Engineer: The target is Gp35, from an unclassified Caudoviricetes phage: MPRKSEGAGSKLPPFFDRQKFLHQTRNMTQMEVAEVIGKSQSYISYIKSGKVEILTNDVTPLINQGFGRAEDYINEKYL

The starting nanobody is: EVQLVESGGGVVQPGGSLRLSCVASRIISSIGAMAWYRQTPGNQRDWLATILRGGNTQYADSVKGRFTVSRDNAKNTVYLQMNSLRPEDTALYYCRDVVKNYWGQGTLVTVSS

The predicted pose of the binder on its target:
Amino acid sequence: MPRKSEGAGSKLPPFFDRQKFLHQTRNMTQMEVAEVIGKSQSYISYIKSGKVEILTNDVTPLINQGFGRAEDYINEKYL
Amino acid sequence: EVQLVESGGGVVQPGGSLRLSCVASRIISSIGAMAWYRQTPGNQRDWLATILRGGNTQYADSVKGRFTVSRDNAKNTVYLQMNSLRPEDTALYYCRDVVKNYWGQGTLVTVSS
């Protein structure tokens, strides 16, 4: 899985798409998202603002609870 | 100690209905996201339904339209209403506290003529 790299900008696009994540969680409160993925509400805020990259461990629990399939989170560039 | 207790399983004819309950211990001061699963011998537990703290639900395609999950937060209880039961619904049914990853011991549902 790609991870956000430190430093200057010849890196691949992120594997998971932030806007798709927001779409898949649009009917959930931030607390509910945090509960499902096992993170803090602050972490969800960082995802929303783009301060952290979305990781496999953020997406898998959502899929496991019926919120989309893997392709519904993956950046179109990798599909 | 047991944190979740399922009940309501039994033997029912095809086309019948059952309502399962899952009561969380008062040590779990409030339930968050809760889910139902089922398991047949030799297979993994299959996800069936999730209910979020706010009451929103998601269902597996195999049960959508036939099963309904609901919650009573005052009783720390989640329910699974199962209608139009089929022989392939025969399984051990588990509830799960998604946040704390607690599982009950399961309640057996047998759908048979």
């Amino acid at each position: 899985m790609p991870r956000k790299s430190e430093g200057a900008g010849s890196k691949l696009p992120p594997f998971f798409d932030r806007q798709k994540f927001l779409h898949q969680t649009r009917n959930m409160t931030q607390m509910e998202v945090a509960e499902v993925i096992g993170k803090s509400q602050s972490y969800i805020s960082y995802i929303k603002s783009g301060k952290v990259e979305i990781l496999t461990n953020d997406v898998t629990p959502l899929i496991n609870q019926g919120f989309g399939r893997a392709e519904d989170y993956i950046n179109e560039k990798y599909l | 100690e047991v944190q979740l207790v399922e009940s309501g399983g039994g033997v029912v004819q095809p086309g019948g209905s059952l309502r399962l309950s899952c009561v969380a211990s008062r040590i779990i001061s409030s339930i968050g996201a809760m889910a139902w699963y089922r398991q047949t011998p030799g297979n993994q537990r299959d996800w069936l339904a999730t209910i979020l703290r706010g009451g929103n639900t998601q269902y597996a395609d195999s049960v959508k339209g036939r099963f309904t999950v609901s919650r009573d937060n005052a009783k720390n209880t989640v329910y699974l209403q199962m209608n139009s039961l089929r022989p392939e619904d025969t399984a051990l049914y588990y509830c799960r506290d998604v946040v704390k990853n607690y599982w009950g011991q399961g309640t057996l549902v047998t759908v048979s003529s």

Where do they meet?

Analyst: On the target's helical residues Met31, Glu32, Glu35, Val36 and Gln65, and its loop residues Asn27, Met28, Gly66 and Phe67. Numbering is sequential along each chain, with no antibody scheme. All structures and outcomes here are computed predictions, unverified by measurement.

Engineer: In the binder's CDR2, Thr57 has no steady target contact. Does predicted binding rise after Thr57Ala?

Analyst: Yes, it rises, and this mutant becomes the running best. Alanine makes no steady contact either, so the contacts don't explain the gain.

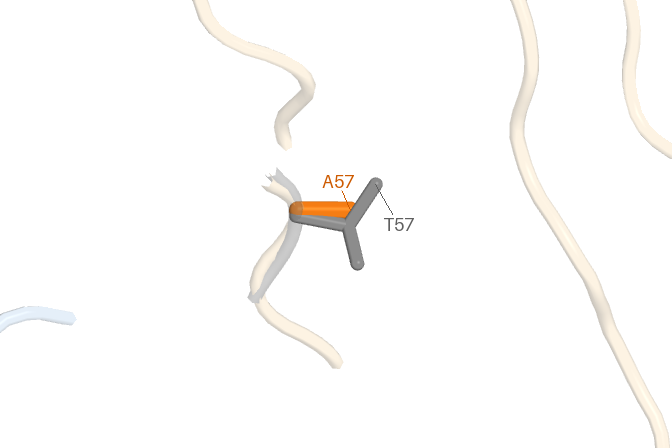
Thr57Ala, with no target residue near enough to draw; close-ups show old side chains gray, new ones orange and target residues blue. Only one of the repeated predictions is pictured each time, with dashes for its possible hydrogen bonds; only those that persist from model to model count as bonds in the text.

Engineer: Take Thr50Asp, Gly54Ala, Arg96Phe and Val99Phe. The original residues respectively hydrogen-bond to target Gln65, bond through the backbone to Glu32, graze Gln65 and rest against Glu35. Would this mutant beat the running best?

Analyst: Probably not; it would fall far short, with no reliable pose. The four effects can't be separated.

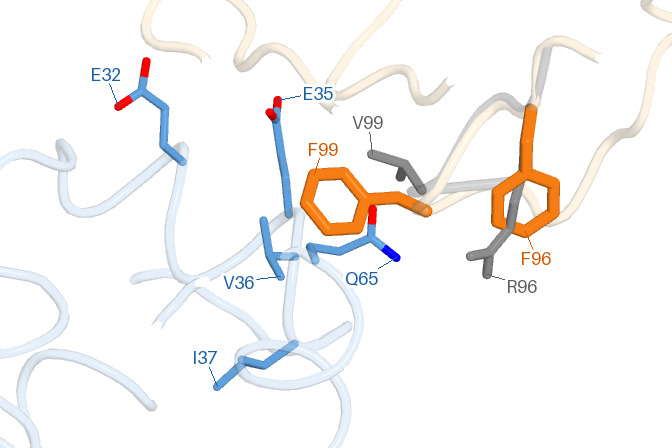
Val99Phe and Arg96Phe, overlaid on the earlier pose near target Glu35 and Gln65.

Engineer: Binder Thr50 both hydrogen-bonds to target Gln65 and packs against it. How does Thr50Phe affect the bound state?

Analyst: The modelled complex is greatly destabilised and has no settled pose. The ring lacks a hydroxyl and may crowd that glutamine.

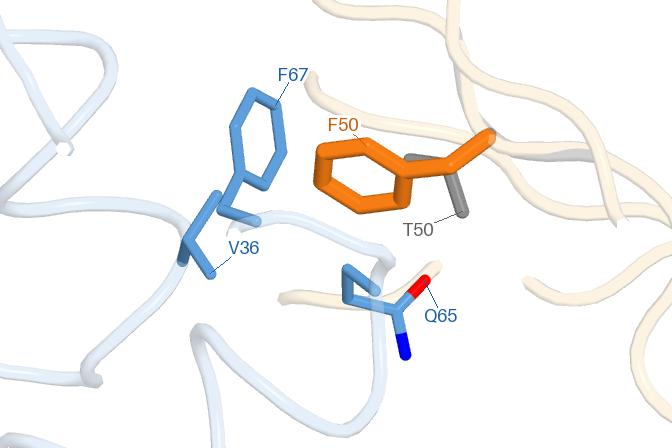
Thr50Phe, overlaid on the earlier pose near target Val36, Gln65 and Phe67.

Engineer: With Thr50Ser, at the same spot against target Gln65, would the binder lose grip?

Analyst: Yes, its predicted grip loosens sharply, leaving its placement uncertain. Serine keeps the hydroxyl, so threonine's methyl probably matters too, for packing or for orienting the bond.

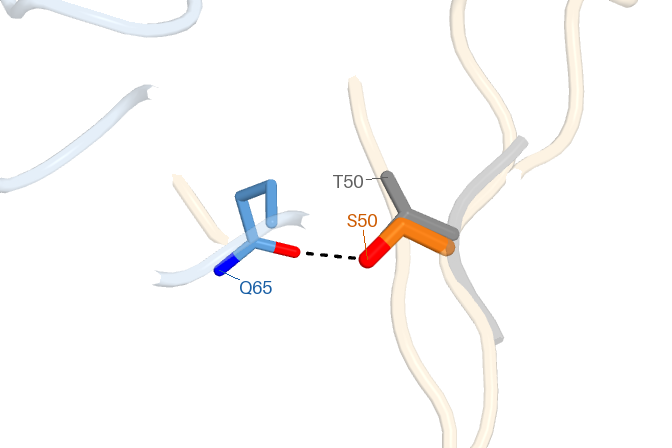
Thr50Ser beside target Gln65.

Engineer: Binder Leu52 lies against target Met28, Glu32 and Phe67, while binder Arg53 touches Met31 and forms a salt bridge with Glu35. Binder Gly54 and Asn56 bond to target Glu32 and the Asn27 backbone, respectively. Should Leu52Arg, Arg53Ala, Gly54Arg and Asn56Gly go into affinity maturation?

Analyst: No; together they are predicted to undermine binding severely. No dependable pose emerges, perhaps because charge enters a hydrophobic patch while the salt bridge disappears.

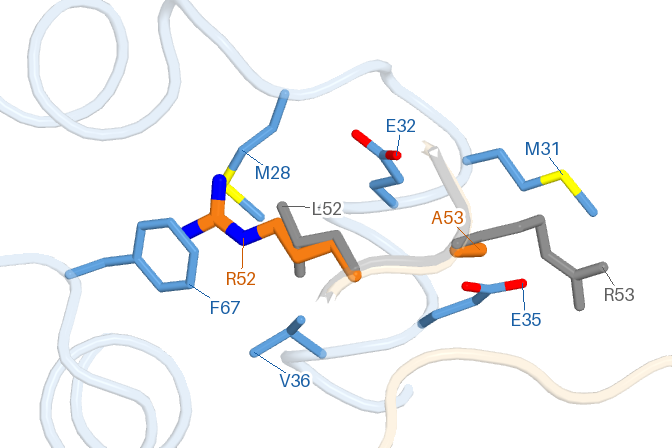
Leu52Arg and Arg53Ala, overlaid on the earlier pose near target Met28, Glu35 and Phe67.

Engineer: In CDR1, Gly32 just brushes target Glu35. Does predicted binding rise after Gly32Ser?

Analyst: No, it falls. Serine makes the same faint contact, leaving the loss unexplained, though the loop may need glycine's flexibility.

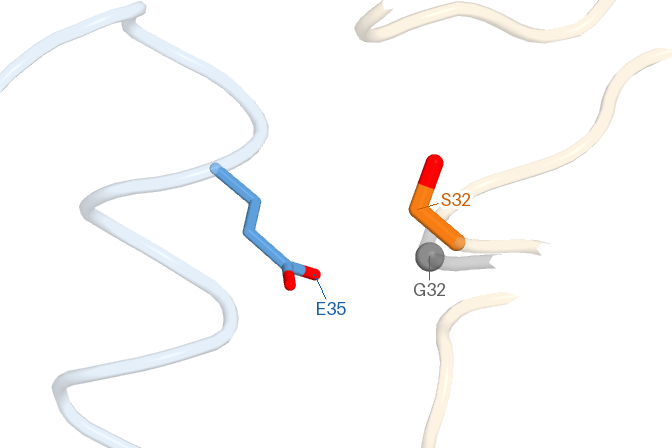
Gly32Ser beside target Glu35.

Engineer: Leu52Ile and Arg53Ile alter the partners of target Phe67 and Glu35; Arg96Glu and Val98Thr replace residues that respectively graze and press against target Gln65. If built, would this mutant outbind the running best?

Analyst: Probably not; it is expected to trail badly, without a clear pose. Losing two arginines and adding an acid may suit the target's glutamates poorly.

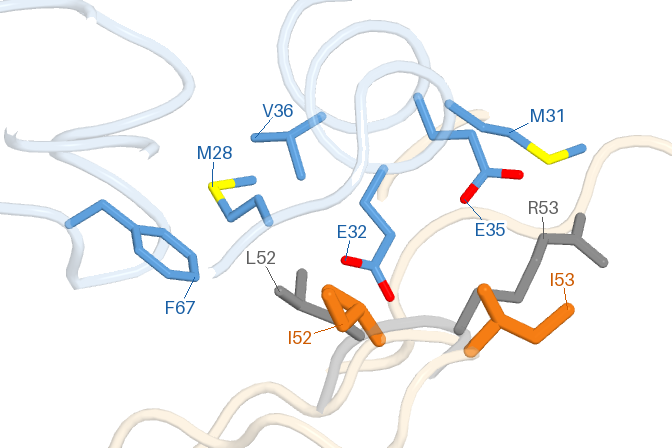
Leu52Ile and Arg53Ile, overlaid on the earlier pose near target Met28, Glu35 and Phe67.

Engineer: Binder Ala33 skims target Glu35 and Val36, and binder Arg53 pairs with that glutamate. How would you characterise the impact of Ala33Arg with Arg53Lys?

Analyst: The computed bound state is strongly destabilised and its geometry uncertain. Arginine may be too large at 33, or lysine a poor stand-in at 53.

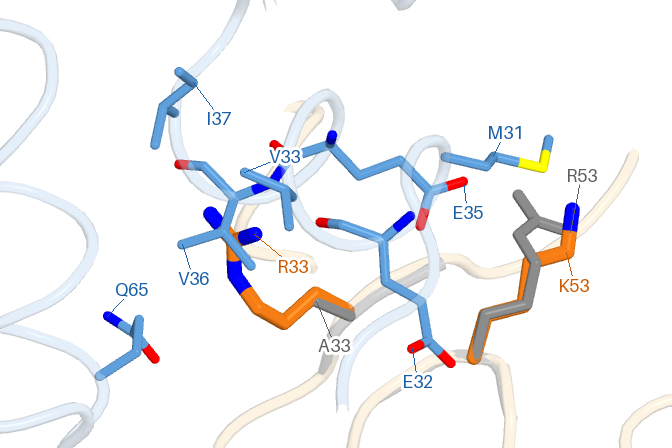
Ala33Arg and Arg53Lys, overlaid on the earlier pose near target Glu32, Glu35 and Val36.

Engineer: In CDR3, Val98 sits against target Gln65. Would Val98Phe cost the binder grip?

Analyst: Yes, its modelled grip loosens greatly, and no trustworthy pose remains. The ring may be hard to accommodate in these surroundings, but there are no contacts to confirm that.

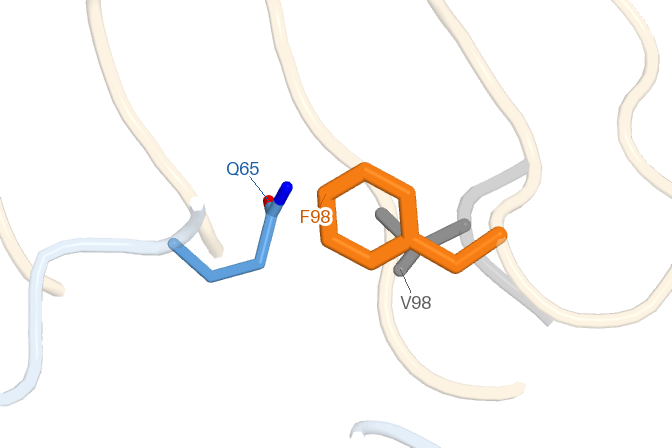
Val98Phe, overlaid on the earlier pose near target Gln65.

Engineer: Thr50Ile, Gly54Glu and Asn56Gly change the hydrogen-bond partners of target Gln65, Glu32 and Asn27, and Gln58Arg replaces a residue lying on target Gly66 and Phe67. Does this set belong in affinity maturation?

Analyst: No; predicted binding is far weaker. The binder docks differently: its Arg58 forms a salt bridge with target Glu35, its Glu54 bonds to Gln65, its Ile50 grazes Glu32 and Val36, and its Gly56 has no steady partner. These contacts apparently cannot replace the original network.

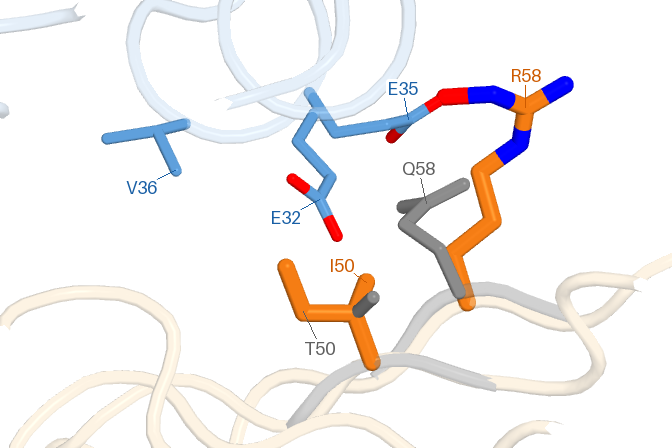
Gln58Arg and Thr50Ile near target Glu32, Glu35 and Val36, with the old binder overlaid on the new pose.

Engineer: Arg53Tyr replaces the partner of target Met31 and Glu35, and Gln58Thr that of target Gly66 and Phe67. Would the pair beat the running best?

Analyst: Probably not; it would fall far behind, with no convincing placement. Tyrosine cannot keep the salt bridge, and threonine may fit the target's loop poorly.

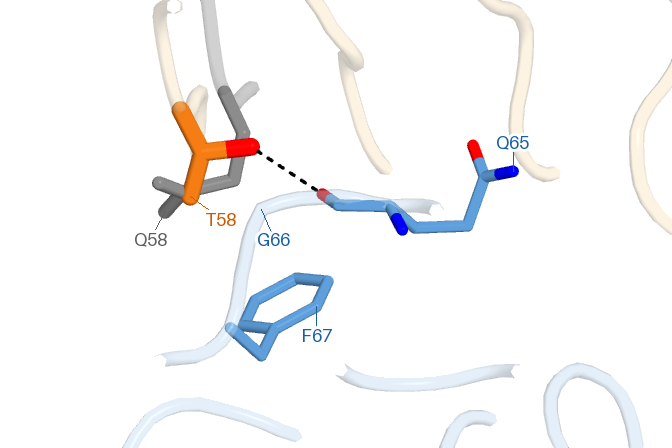
Gln58Thr beside target Gln65, Gly66 and Phe67.

Engineer: What do Thr50Ile and Gly54Arg, at positions bonded to target Gln65 and Glu32, do to the bound state?

Analyst: They heavily destabilise it in the prediction, leaving no definite pose. Losing threonine's hydroxyl plausibly contributes, though neither substitution is isolated.

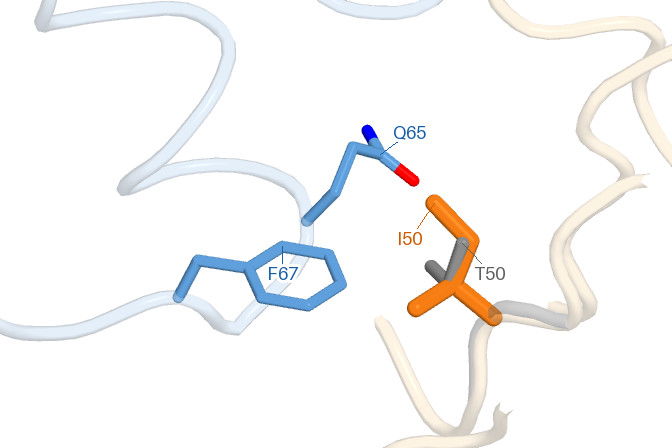
Thr50Ile, overlaid on the earlier pose near target Gln65 and Phe67.

Engineer: Gly32Asp and Ala35Val alter CDR1 residues that skim target Glu35 and Gln65. Thr50Ile and Leu52Ser alter closer partners of target Gln65 and the Met28–Phe67 patch. Would the combined mutant lose grip?

Analyst: Yes, its expected grip is far looser, and it cannot be placed reliably. Removing both a hydrogen bond and hydrophobic packing is a plausible cause.

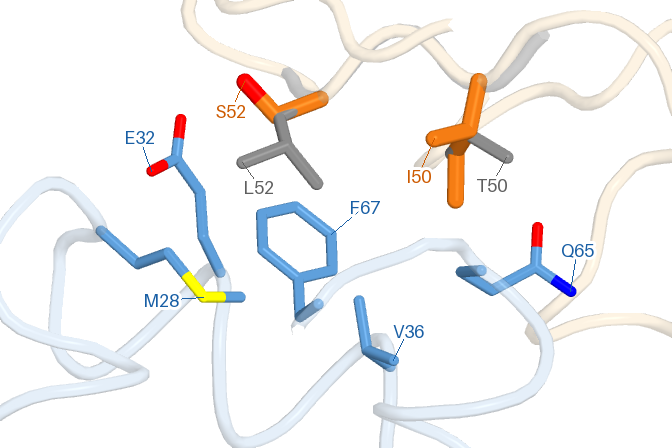
Leu52Ser and Thr50Ile, overlaid on the earlier pose near target Met28, Gln65 and Phe67.

Engineer: Consider Ile31Leu, Gln58Asn, Val98Phe and Val99Ala. Binder Ile31 has no steady contact, binder Gln58 lies on target Gly66 and Phe67, and the valines meet target Gln65 and Glu35. Should these go into affinity maturation?

Analyst: Yes; they are predicted to boost binding, and all four join the running best. Binder Asn58 keeps the packing and adds hydrogen bonds to the backbone of target Gln65 and Gly66, while framework Trp47 gains one to Gln65. Binder Phe98 rests on that glutamine, Ala99 only brushes target Glu35, and binder Leu31 has no steady partner.

The shorter amide may suit the target's loop, but no substitution can take sole credit. Val98Phe was harmful alone, so its effect seems to depend on its companions.

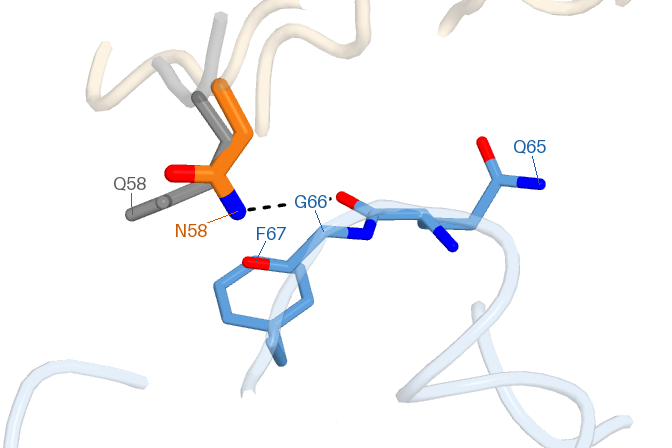
Gln58Asn beside target Gln65, Gly66 and Phe67.

Engineer: The backbones of binder Ala33 and Gly54 now bond to target Glu35 and Glu32. Binder Arg53 contacts both glutamates and target Met31, and binder Phe98 meets Gln65. Does predicted binding rise after Ala33Pro, Arg53Leu, Gly54Arg and Phe98Trp?

Analyst: No, it falls steeply, and the pose is unresolved. Proline has no backbone NH to donate and leucine cannot form a salt bridge; either might contribute.

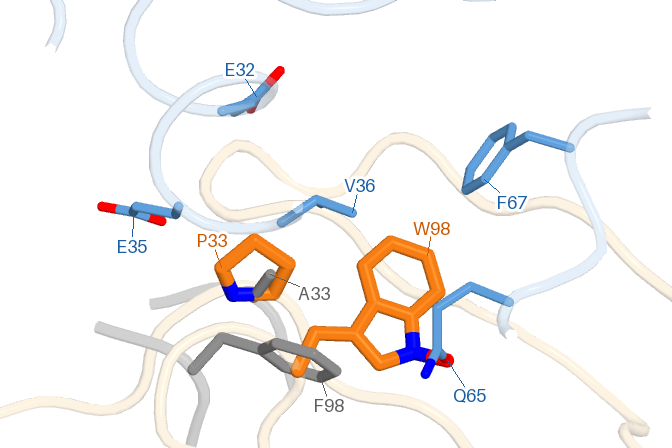
Phe98Trp and Ala33Pro beside target Glu35, Val36 and Gln65.

Engineer: Thr50Leu and Asn58Ile replace residues bonded to target Gln65 and the Gln65–Gly66 backbone. Would that mutant beat the running best?

Analyst: Probably not; it would fall far short, lacking a credible pose. Neither new side chain can hydrogen-bond, which likely leaves the target's polar groups unsatisfied.

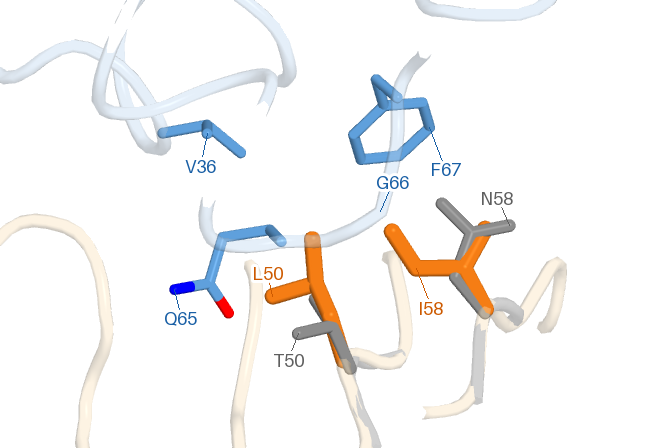
Asn58Ile and Thr50Leu, overlaid on the earlier pose near target Gln65, Gly66 and Phe67.

Engineer: Ala33Val and Gly54Asp change the residues whose backbones bond to target Glu35 and Glu32. How does the bound state respond?

Analyst: It is predicted to be greatly stabilised, and both enter the running best. Binder Val33 keeps the backbone bond and adds packing against target Glu32 and Val36, while binder Asp54 has no steady contact. Binder Arg53 leaves target Met31 and gains a backbone hydrogen bond and a salt bridge with Glu32, and binder Ala99 settles against target Glu35.

Valine may fill a small gap, and aspartate may help position the neighbouring arginine, but their shares are unknown.

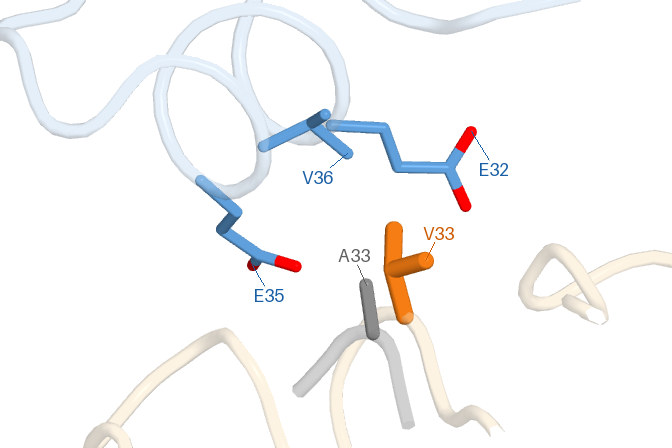
Ala33Val beside target Glu32, Glu35 and Val36.

Engineer: Binder Phe98 now covers target Glu35, Val36 and Gln65. Would a Phe98Tyr mutant lose grip?

Analyst: Yes, its predicted grip loosens. Tyrosine keeps that packing and even adds a hydrogen bond to target Gln65. Stripping water from the hydroxyl may cost more than the bond returns.

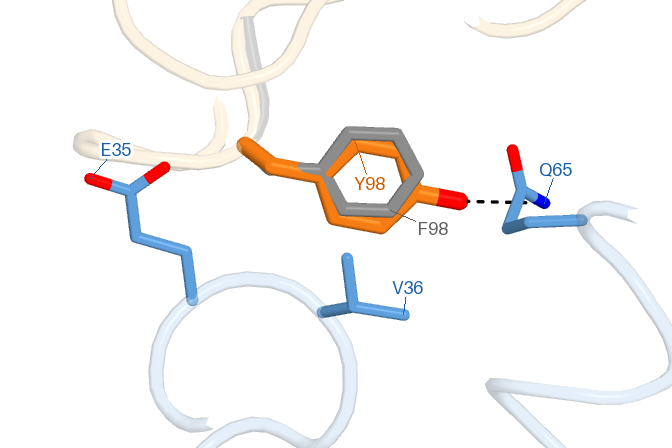
Phe98Tyr beside target Glu35, Val36 and Gln65.

Engineer: Which design is best overall?

Analyst: The one carrying Ile31Leu, Ala33Val, Gly54Asp, Thr57Ala, Gln58Asn, Val98Phe and Val99Ala. It has a confidently modelled interface and is predicted to bind far better than the start.

Its sequence is: EVQLVESGGGVVQPGGSLRLSCVASRIISSLGVMAWYRQTPGNQRDWLATILRDGNANYADSVKGRFTVSRDNAKNTVYLQMNSLRPEDTALYYCRDFAKNYWGQGTLVTVSS

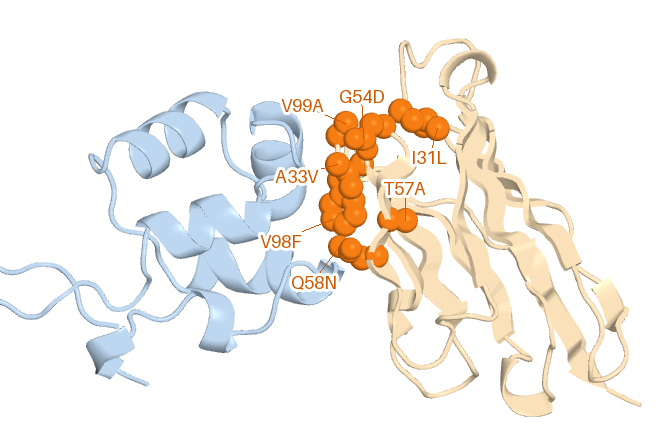
The whole final complex, target pale blue and binder pale orange, with side chains that differ from the start as orange spheres.

Engineer: What does this target want from a binder?

Analyst: The predictions favour surrounding target Gln65 with hydrogen bonds from binder Tyr37, Trp47 and Thr50, with a short amide at binder position 58 bonding to the target's backbone. They favour a positive Arg53 on the binder, pairing with target Glu32 and Glu35. Hydrophobic binder residues complete the fit: Leu52 on target Met28 and Phe67, Val33 and Phe98 around target Val36, and a small Ala99 against target Glu35.

They argue against replacing binder Thr50, even with serine, and against serine at binder position 32 or tyrosine at 98, where phenylalanine succeeds only alongside other substitutions. Every mutant altering binder Leu52 or Arg53 also fares badly, though always with other changes, so the predictions favour keeping both.